The target was a glycine-rich domain-containing protein-like sequence from Thermomonosporaceae.

Target sequence: MTVTTERATGIALEPRELVDRALFDKLSAYVAKHQEVTRSYAEGVVGQTLVWLRAVADNPGVRLAMSETVDPGWHAFLLHSQDYARYCADNLGYYLHHVPPTPGVAACEEEIARTLPALRATGYRVDDEHWAGTAYPCCPPDPCVVKAPRA

Starting minibinder: GKDELFDRLAAEYALTPEERDNAAYYVFADEEDEQLYARDPEEAARVAVDRHIRIRDRAAAREGGIPLSNRLRRRRQ

Predicted complex (target, then binder):
């Protein structure tokens, strides 16, 4: 998947294509049910989760903020643990843990600002309304709290 | 099968084709729903339709479609 390295102003790739259709639909239905939101909204949440995970894979060692409105899609994926473990092994090379936020540590606008460019650099559609809101306070489900291979 | 079941329920509940598809979406929302469908497809379909209707009606009751991000955030106490 290298078609997006230029980040041209043309057509963005659709996030649902980051996983097979069955998995995308399963995660989306889970979100729709448990967050009590429409199918369309849930598909957006899962799609943005997948773009975020792709950005994490593309930026090892860099902390990227997770959006409060997108996080339910990540939780849904985590709860589908066999699928999630396979995804992590295939795409990250380690299991990306979700760690509760550290009290007193908040995501700042600088972290959110860094995150949007990383999401856009994937070449997949970024839904700005999901990333303009409050991110979780610097919850680094990322390497800083896991026994991941050192960079 | 599943298509015939949801077509019948869509007529019974006066669902649009999009609503019918959205209702059918819930039969694999989690393991509990999948197991119910395997065991009792009729009941599973009615549960799925009821869920769609509840979510639809809740969304319609919101004033001008209150942003879902605010809705999710306000679940905190």
């Amino acid at each position: 998947m290298t078609v997006t390295t230029e980040r041209a102003t043309g057509i963005a790739l659709e996030p649902r294509e980051l996983v097979d259709r069955a998995l995308f639909d399963k995660l989306s239905a889970y979100v729709a049910k448990h967050q009590e939101v429409t199918r369309s909204y849930a598909e957006g949440v899962v799609g943005q989760t997948l773009v975020w995970l792709r950005a994490v894979a593309d930026n090892p060692g860099v902390r990227l903020a997770m959006s409060e409105t997108v996080d339910p899609g990540w939780h849904a994926f985590l709860l589908h643990s066999q699928d999630y473990a396979r995804y992590c092994a295939d795409n990250l090379g380690y299991y990306l843990h979700h760690v509760p936020p550290t009290p007193g540590v908040a995501a700042c606008e600088e972290e959110i600002a860094r995150t949007l460019p990383a999401l856009r650099a994937t070449g997949y559609r970024v839904d700005d309304e999901h990333w303009a809101g409050t991110a979780y306070p610097c919850c680094p489900p990322d390497p800083c709290v896991v026994k991941a291979p050192r960079a | 099968g599943k298509d015939e079941l949801f077509d019948r329920l869509a007529a019974e509940y006066a669902l649009t084709p999009e609503e019918r598809d959205n209702a059918a979406y819930y039969v694999f929302a989690d393991e509990e729903d999948e197991q119910l469908y395997a065991r009792d497809p009729e009941e599973a379909a009615r549960v799925a339709v009821d869920r769609h209707i509840r979510i639809r009606d809740r969304a319609a009751a919101r004033e001008g479609g209150i942003p879902l991000s605010n809705r999710l955030r306000r679940r905190r106490q």

Every structure and binding outcome here came from computational prediction, and none was measured.

In the first trial, Asn22Trp behaved as a predicted equal of the starting binder, which remained the working design. Asn22, on the binder's second helix, had only grazed target Arg39, whereas tryptophan lay against Ser28, Ala29 and Arg39. The binder shifted, however, and its Tyr25 left target Ser28 and Ala29 for Asp25, so gains and losses may have cancelled.

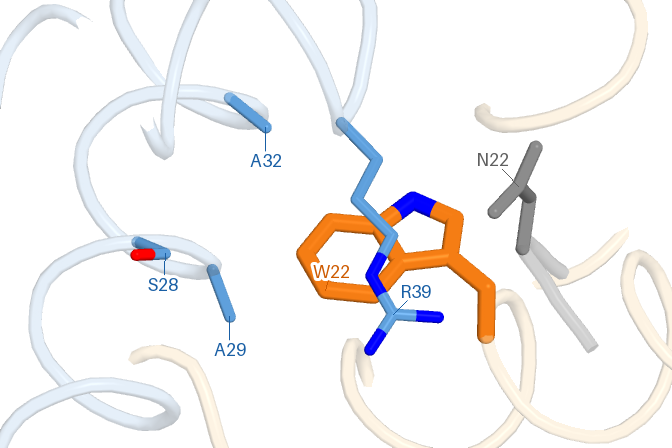
Asn22Trp, with the old side chain gray, the new one orange, and target Ser28, Ala29, Ala32 and Arg39 blue. Dashes in these pictures mark polar contacts in a single prediction; the text goes by what most predictions agree on, which may be fewer bonds.

Between Arg51Asp and the working design, the predicted advantage went to the working design. Arg51, on the binder's fourth helix, rested against target Lys33 despite their shared positive charge. An acid might seem a better partner, but the variant could not be placed reliably, suggesting that arginine supplied packing or structural support worth the repulsion.

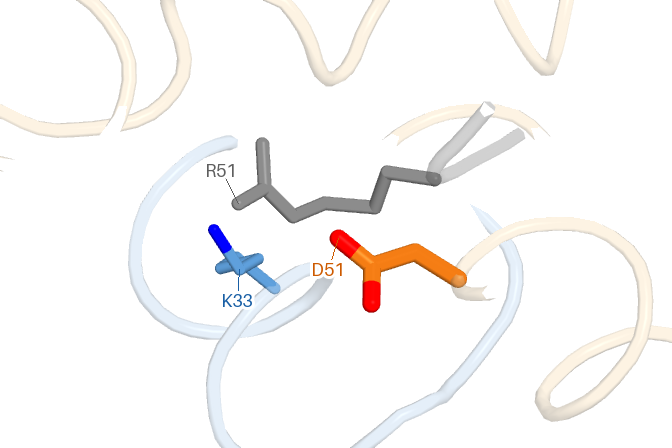
Arg51Asp beside target Lys33.

The Tyr25Phe variant was modelled to bind far more favorably and became the working design. Its ring still lay against target Ser28, Ala29 and Arg39, although the hydrogen bond to the Ala29 backbone was gone. Burying a hydroxyl means stripping away its water, and that bond may not have repaid the cost.

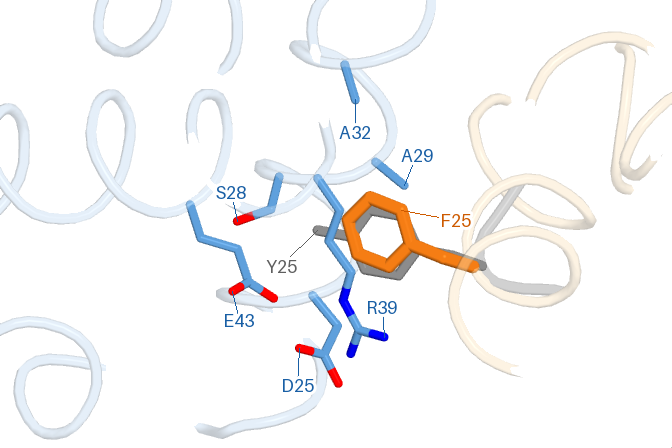
Tyr25Phe among target Asp25, Ser28, Ala29 and Arg39.

With Arg51Tyr/Arg54His, the binder was expected to hold the target much less strongly. Its Arg51 had leaned on target Lys33, while Arg54 had no lasting partner. No dependable arrangement of the complex emerged after the changes, and their effects could not be separated.

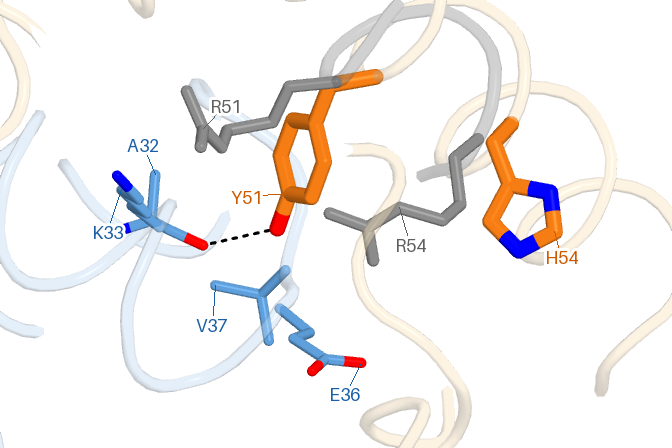
Arg51Tyr/Arg54His near target Ala32, Lys33, Glu36 and Val37.

Asp30Tyr/Arg51Gln behaved as a severely compromised binder in the prediction, with no trustworthy placement. In the binder's loop, Asp30 had touched target Tyr30, formed a salt bridge with Lys33 and hydrogen-bonded to His34. A bulky, neutral tyrosine probably suited that site poorly, though losing binder Arg51 from beside the same lysine may also have mattered.

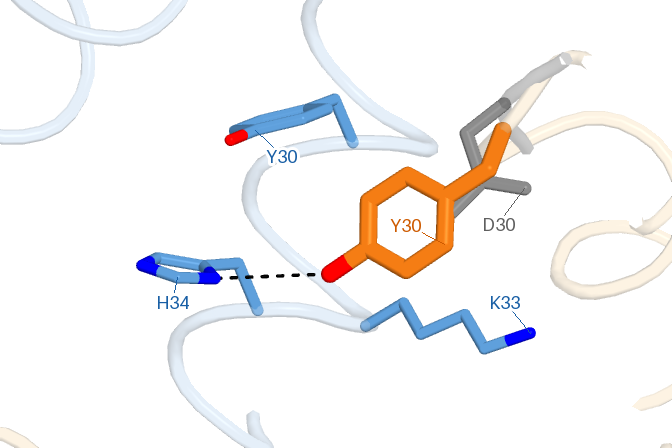
Asp30Tyr with target Tyr30, Lys33 and His34.

Set against the working design, Tyr26Leu/Arg58Lys had the advantage in predicted binding, and both changes were carried forward. Binder Tyr26 had contacted target Ala32 and Lys33 and hydrogen-bonded to the Val37 backbone; leucine only brushed Ala29, Ala32 and Lys33. Lys58 preserved the salt bridge to target Glu36, and binder Phe25 gained contact with target Asp25. The smaller leucine may have let the neighboring ring settle, but neither change was tested alone.

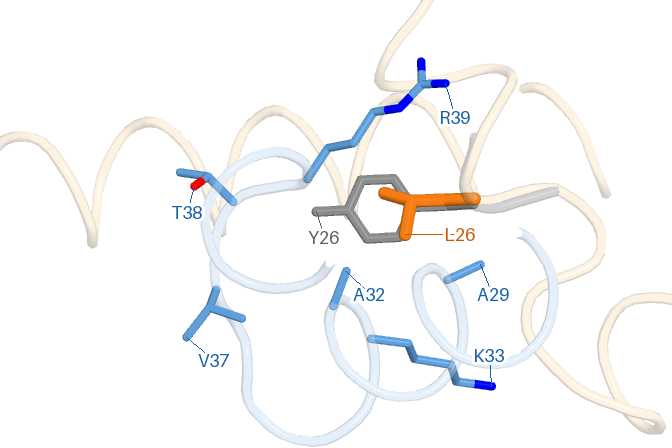
Tyr26Leu near target Ala29, Ala32, Lys33 and Val37.

In the modelled complex, Phe25Ser/Arg51Ser bound far less favorably than the working design and took up no well-defined position. Small polar serines replaced both the ring against target Asp25, Ser28, Ala29 and Arg39 and the long side chain against Lys33, plausibly removing too much contact surface.

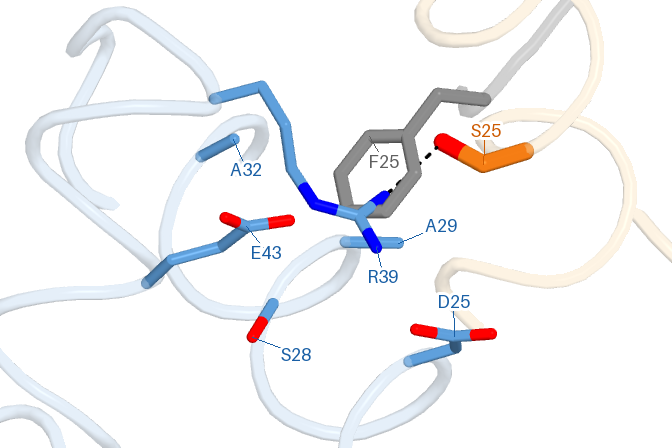
Phe25Ser facing target Asp25, Ser28, Ala29 and Arg39.

The change Ile55Leu was predicted to weaken binding greatly. Isoleucine had fitted against Glu36, Val37 and Thr38 in the target's loop, but leucine reached only Glu36. The binder moved, and its Phe25 lost target Asp25. Since the two side chains are the same size, the fit seemed to depend on where they branch.

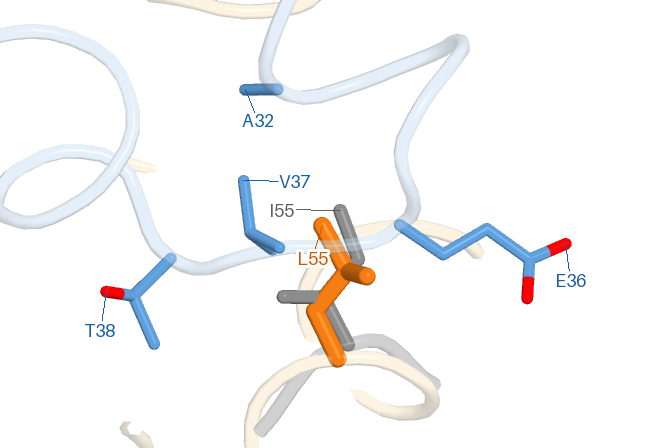
Ile55Leu beside target Ala32, Glu36, Val37 and Thr38.

Phe25Asp came out of the calculation as a much poorer binder. The aspartate formed a salt bridge with target Arg39 but gave up the ring's broad packing. As the binder shifted, its Leu26 settled against target Lys33 and its Glu32 lost a salt bridge to that lysine. An ion pair was apparently no substitute for a large nonpolar surface.

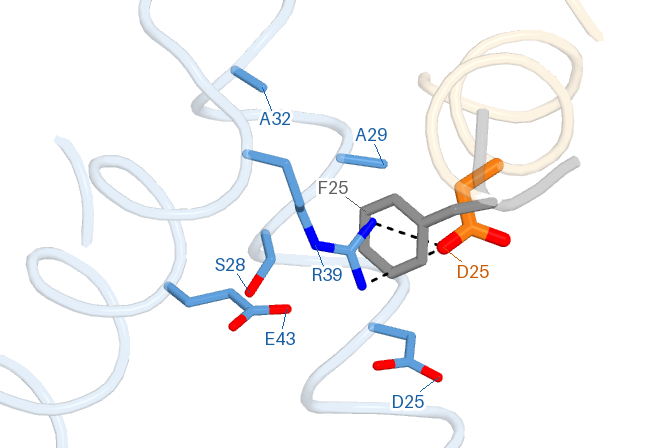
Phe25Asp with target Asp25, Ser28, Ala29 and Arg39.

For Phe25Asn/Ile55Met, the computed comparison favored the working design by a wide margin. A small amide replaced the ring on the target's helical surface, and a flexible chain replaced the isoleucine against its loop. Either could have hurt, and the resulting structure was too uncertain to say which.

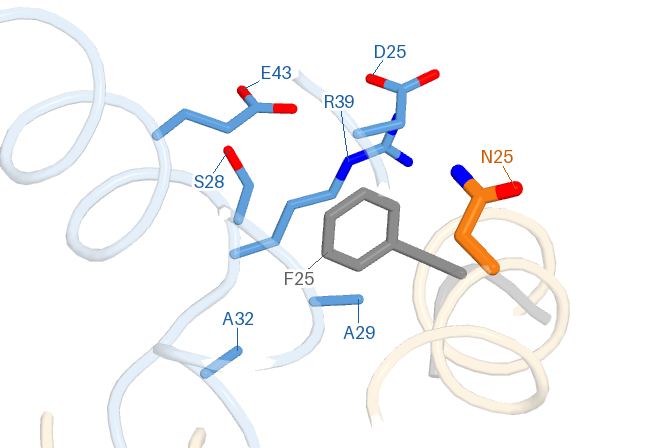
Phe25Asn, with the variant overlaid on the earlier design's pose, near target Asp25, Ser28, Ala29 and Arg39.

The Arg62Ile variant was modelled to bind about as favorably as the working design and was not kept. Arginine had only skimmed target Glu36, and isoleucine made no persistent contact, so there was probably little to lose.

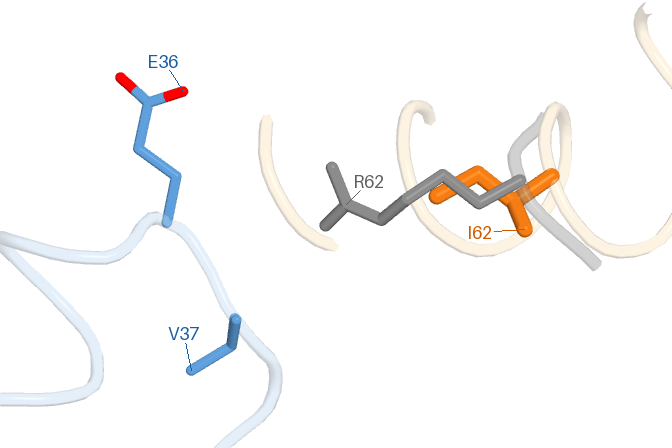
Arg62Ile near target Glu36 and Val37.

With Arg56Glu, the binder was predicted to bind more strongly, and this became the working design. Arginine had no consistent target partner, and glutamate made only glancing contact with target Thr38. The contacts did not explain the gain, although easing repulsion along the binder's arginine-rich fourth helix was one possibility.

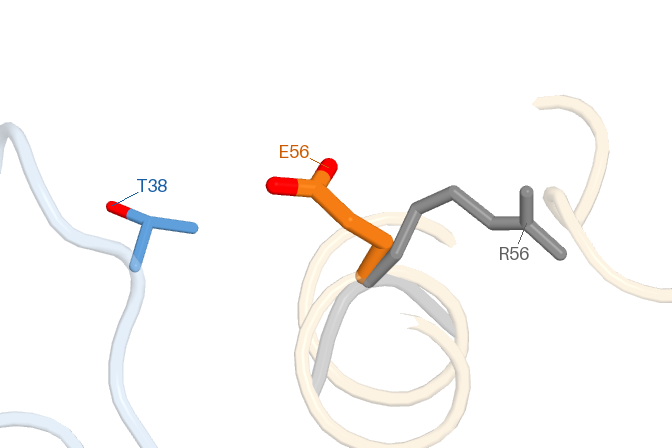
Arg56Glu beside target Thr38.

Phe25Met behaved as a weaker binder in the model. Methionine kept contact with target Ala29 and Arg39 but lost Asp25 and Ser28. A nonpolar chain seemed to do only part of the job of a broad, rigid ring.

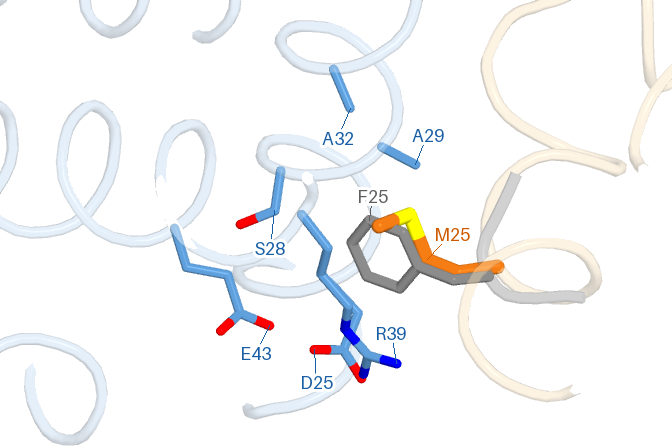
Phe25Met among target Asp25, Ser28, Ala29 and Arg39.

Lys2Val/Asn70Glu against the working design was roughly a tie in predicted binding, and the pair was left behind. These positions, on the binder's first and fifth helices, had no sustained contact with the target before or after.

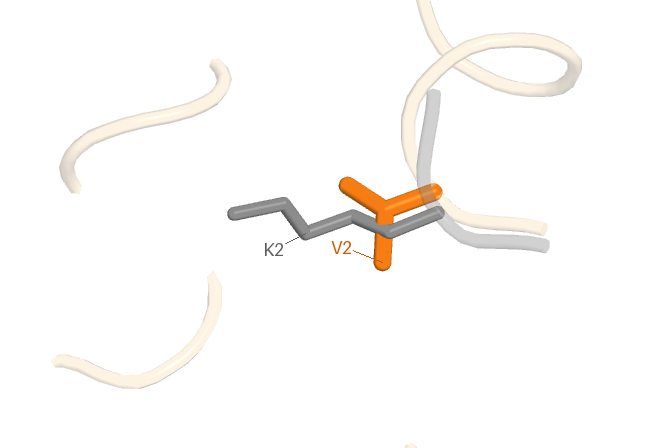
Lys2Val, with no target residue close enough to draw.

In the computed complex, Ala29Ile bound far less favorably. The alanine in the binder's loop had sat against target Ala29 and Lys33, and isoleucine added Tyr30. But binder Asp30 lost its packing against target Tyr30 and Lys33, and binder Glu32 lost its salt bridge to that lysine. The extra bulk appeared to crowd out its neighbors.

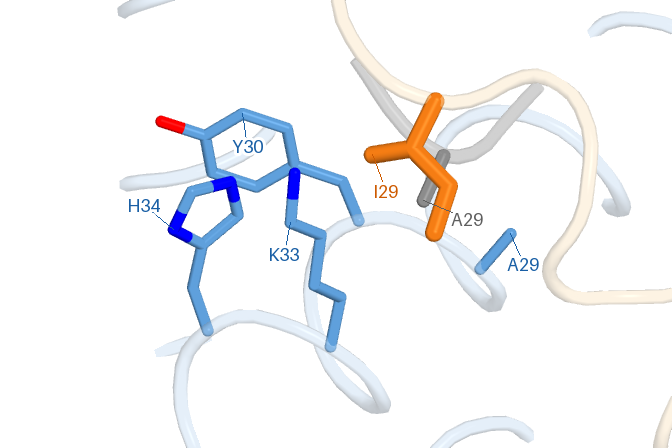
Ala29Ile with target Ala29, Tyr30, Lys33 and His34.

Given Lys2Val alone, the binder was expected to bind about as strongly, and the working design stood. Neither side chain engaged the target, consistent with the earlier paired trial.

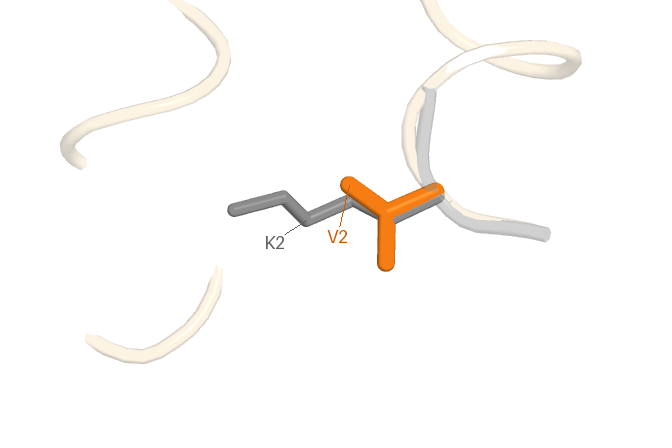
Lys2Val on the binder, with no target residue within drawing range.

Phe25Trp/Ile55Leu behaved as a predicted equivalent of the working design and was not adopted. Tryptophan retained the phenylalanine's partners, added target Ala32 and hydrogen-bonded to Ser28. Leucine touched target Ala32 and Glu36 but lost Val37 and Thr38. Because Ile55Leu alone had been very costly in an earlier working design, the larger ring may have compensated, though it was never tried separately.

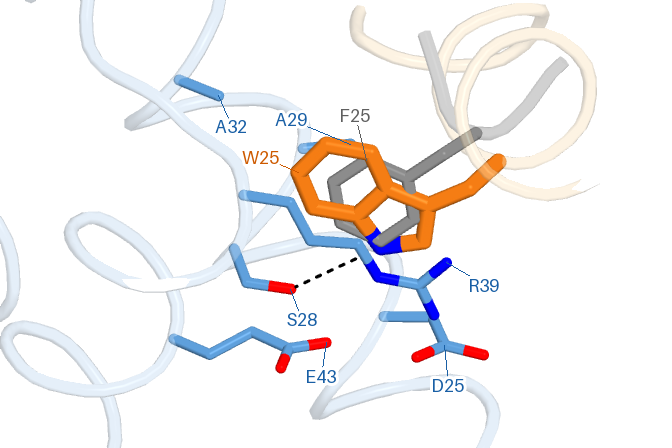
Phe25Trp among target Asp25, Ser28, Ala29, Ala32 and Arg39.

Comparing Asp30Gln with the working design gave the predicted advantage to the latter. Glutamine still lay against target Tyr30 and Lys33 and hydrogen-bonded to His34, but a hydrogen bond replaced the salt bridge to Lys33. With so much preserved, the loss pointed to the negative charge itself.

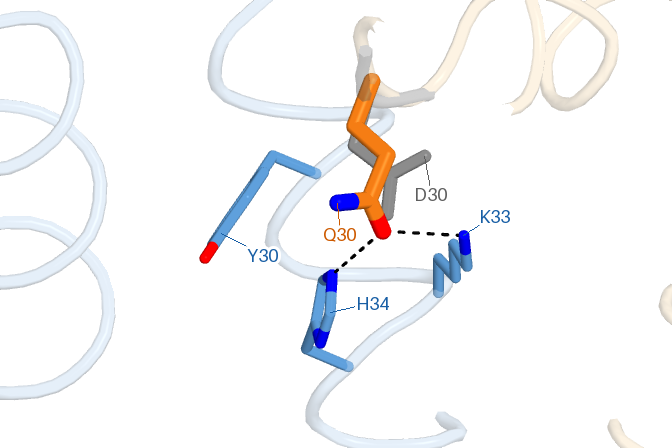
Asp30Gln beside target Tyr30, Lys33 and His34.

The Asn22Asp/Ala24Arg variant was modelled to bind about as favorably as the working design, which stayed in place. Binder Asp22 rested against target Arg39 and turned the asparagine's hydrogen bond into a salt bridge, while position 24 stayed out of the interface. The new ion pair may have been worth little, or Arg24 may have offset it.

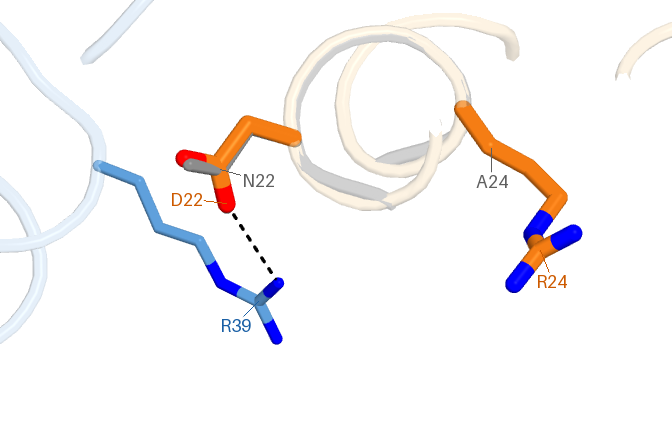
Asn22Asp/Ala24Arg with target Arg39.

The best design overall carried Tyr25Phe/Tyr26Leu/Arg56Glu/Arg58Lys. Its predicted binding was far better than that of the start, and its interface was modelled with confidence.

Final sequence: GKDELFDRLAAEYALTPEERDNAAFLVFADEEDEQLYARDPEEAARVAVDRHIRIEDKAAAREGGIPLSNRLRRRRQ

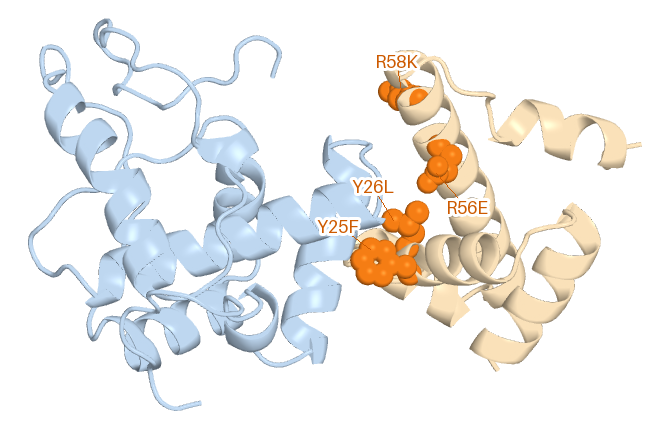
The whole final complex, with the target pale blue, the binder pale orange, and side chains that differ from the start as orange spheres.

The predictions favored an aromatic ring at binder position 25, lying across target Asp25, Ser28, Ala29 and Arg39. Phenylalanine outperformed tyrosine, methionine and aspartate, and tryptophan remained a plausible alternative. They also favored isoleucine at 55 against target Glu36, Val37 and Thr38, a small alanine at 29, and a negatively charged aspartate at 30 facing target Lys33 and His34. Binder Glu32 and Asp33 paired with the same lysine, while Arg54 and Lys58 paired with target Glu36. Leu26 and Lys58 helped as a pair, and glutamate was preferred to arginine at 56.

The changes to avoid, by these predictions, were losing the ring at binder position 25, adding bulk at 29, neutralizing 30 and putting leucine alone at 55. Binder Arg51 was also best left in place, since every variant lacking it fared worse, although only aspartate was tested there by itself. The substitutions tried at 2, 22, 24, 62 and 70 made little difference.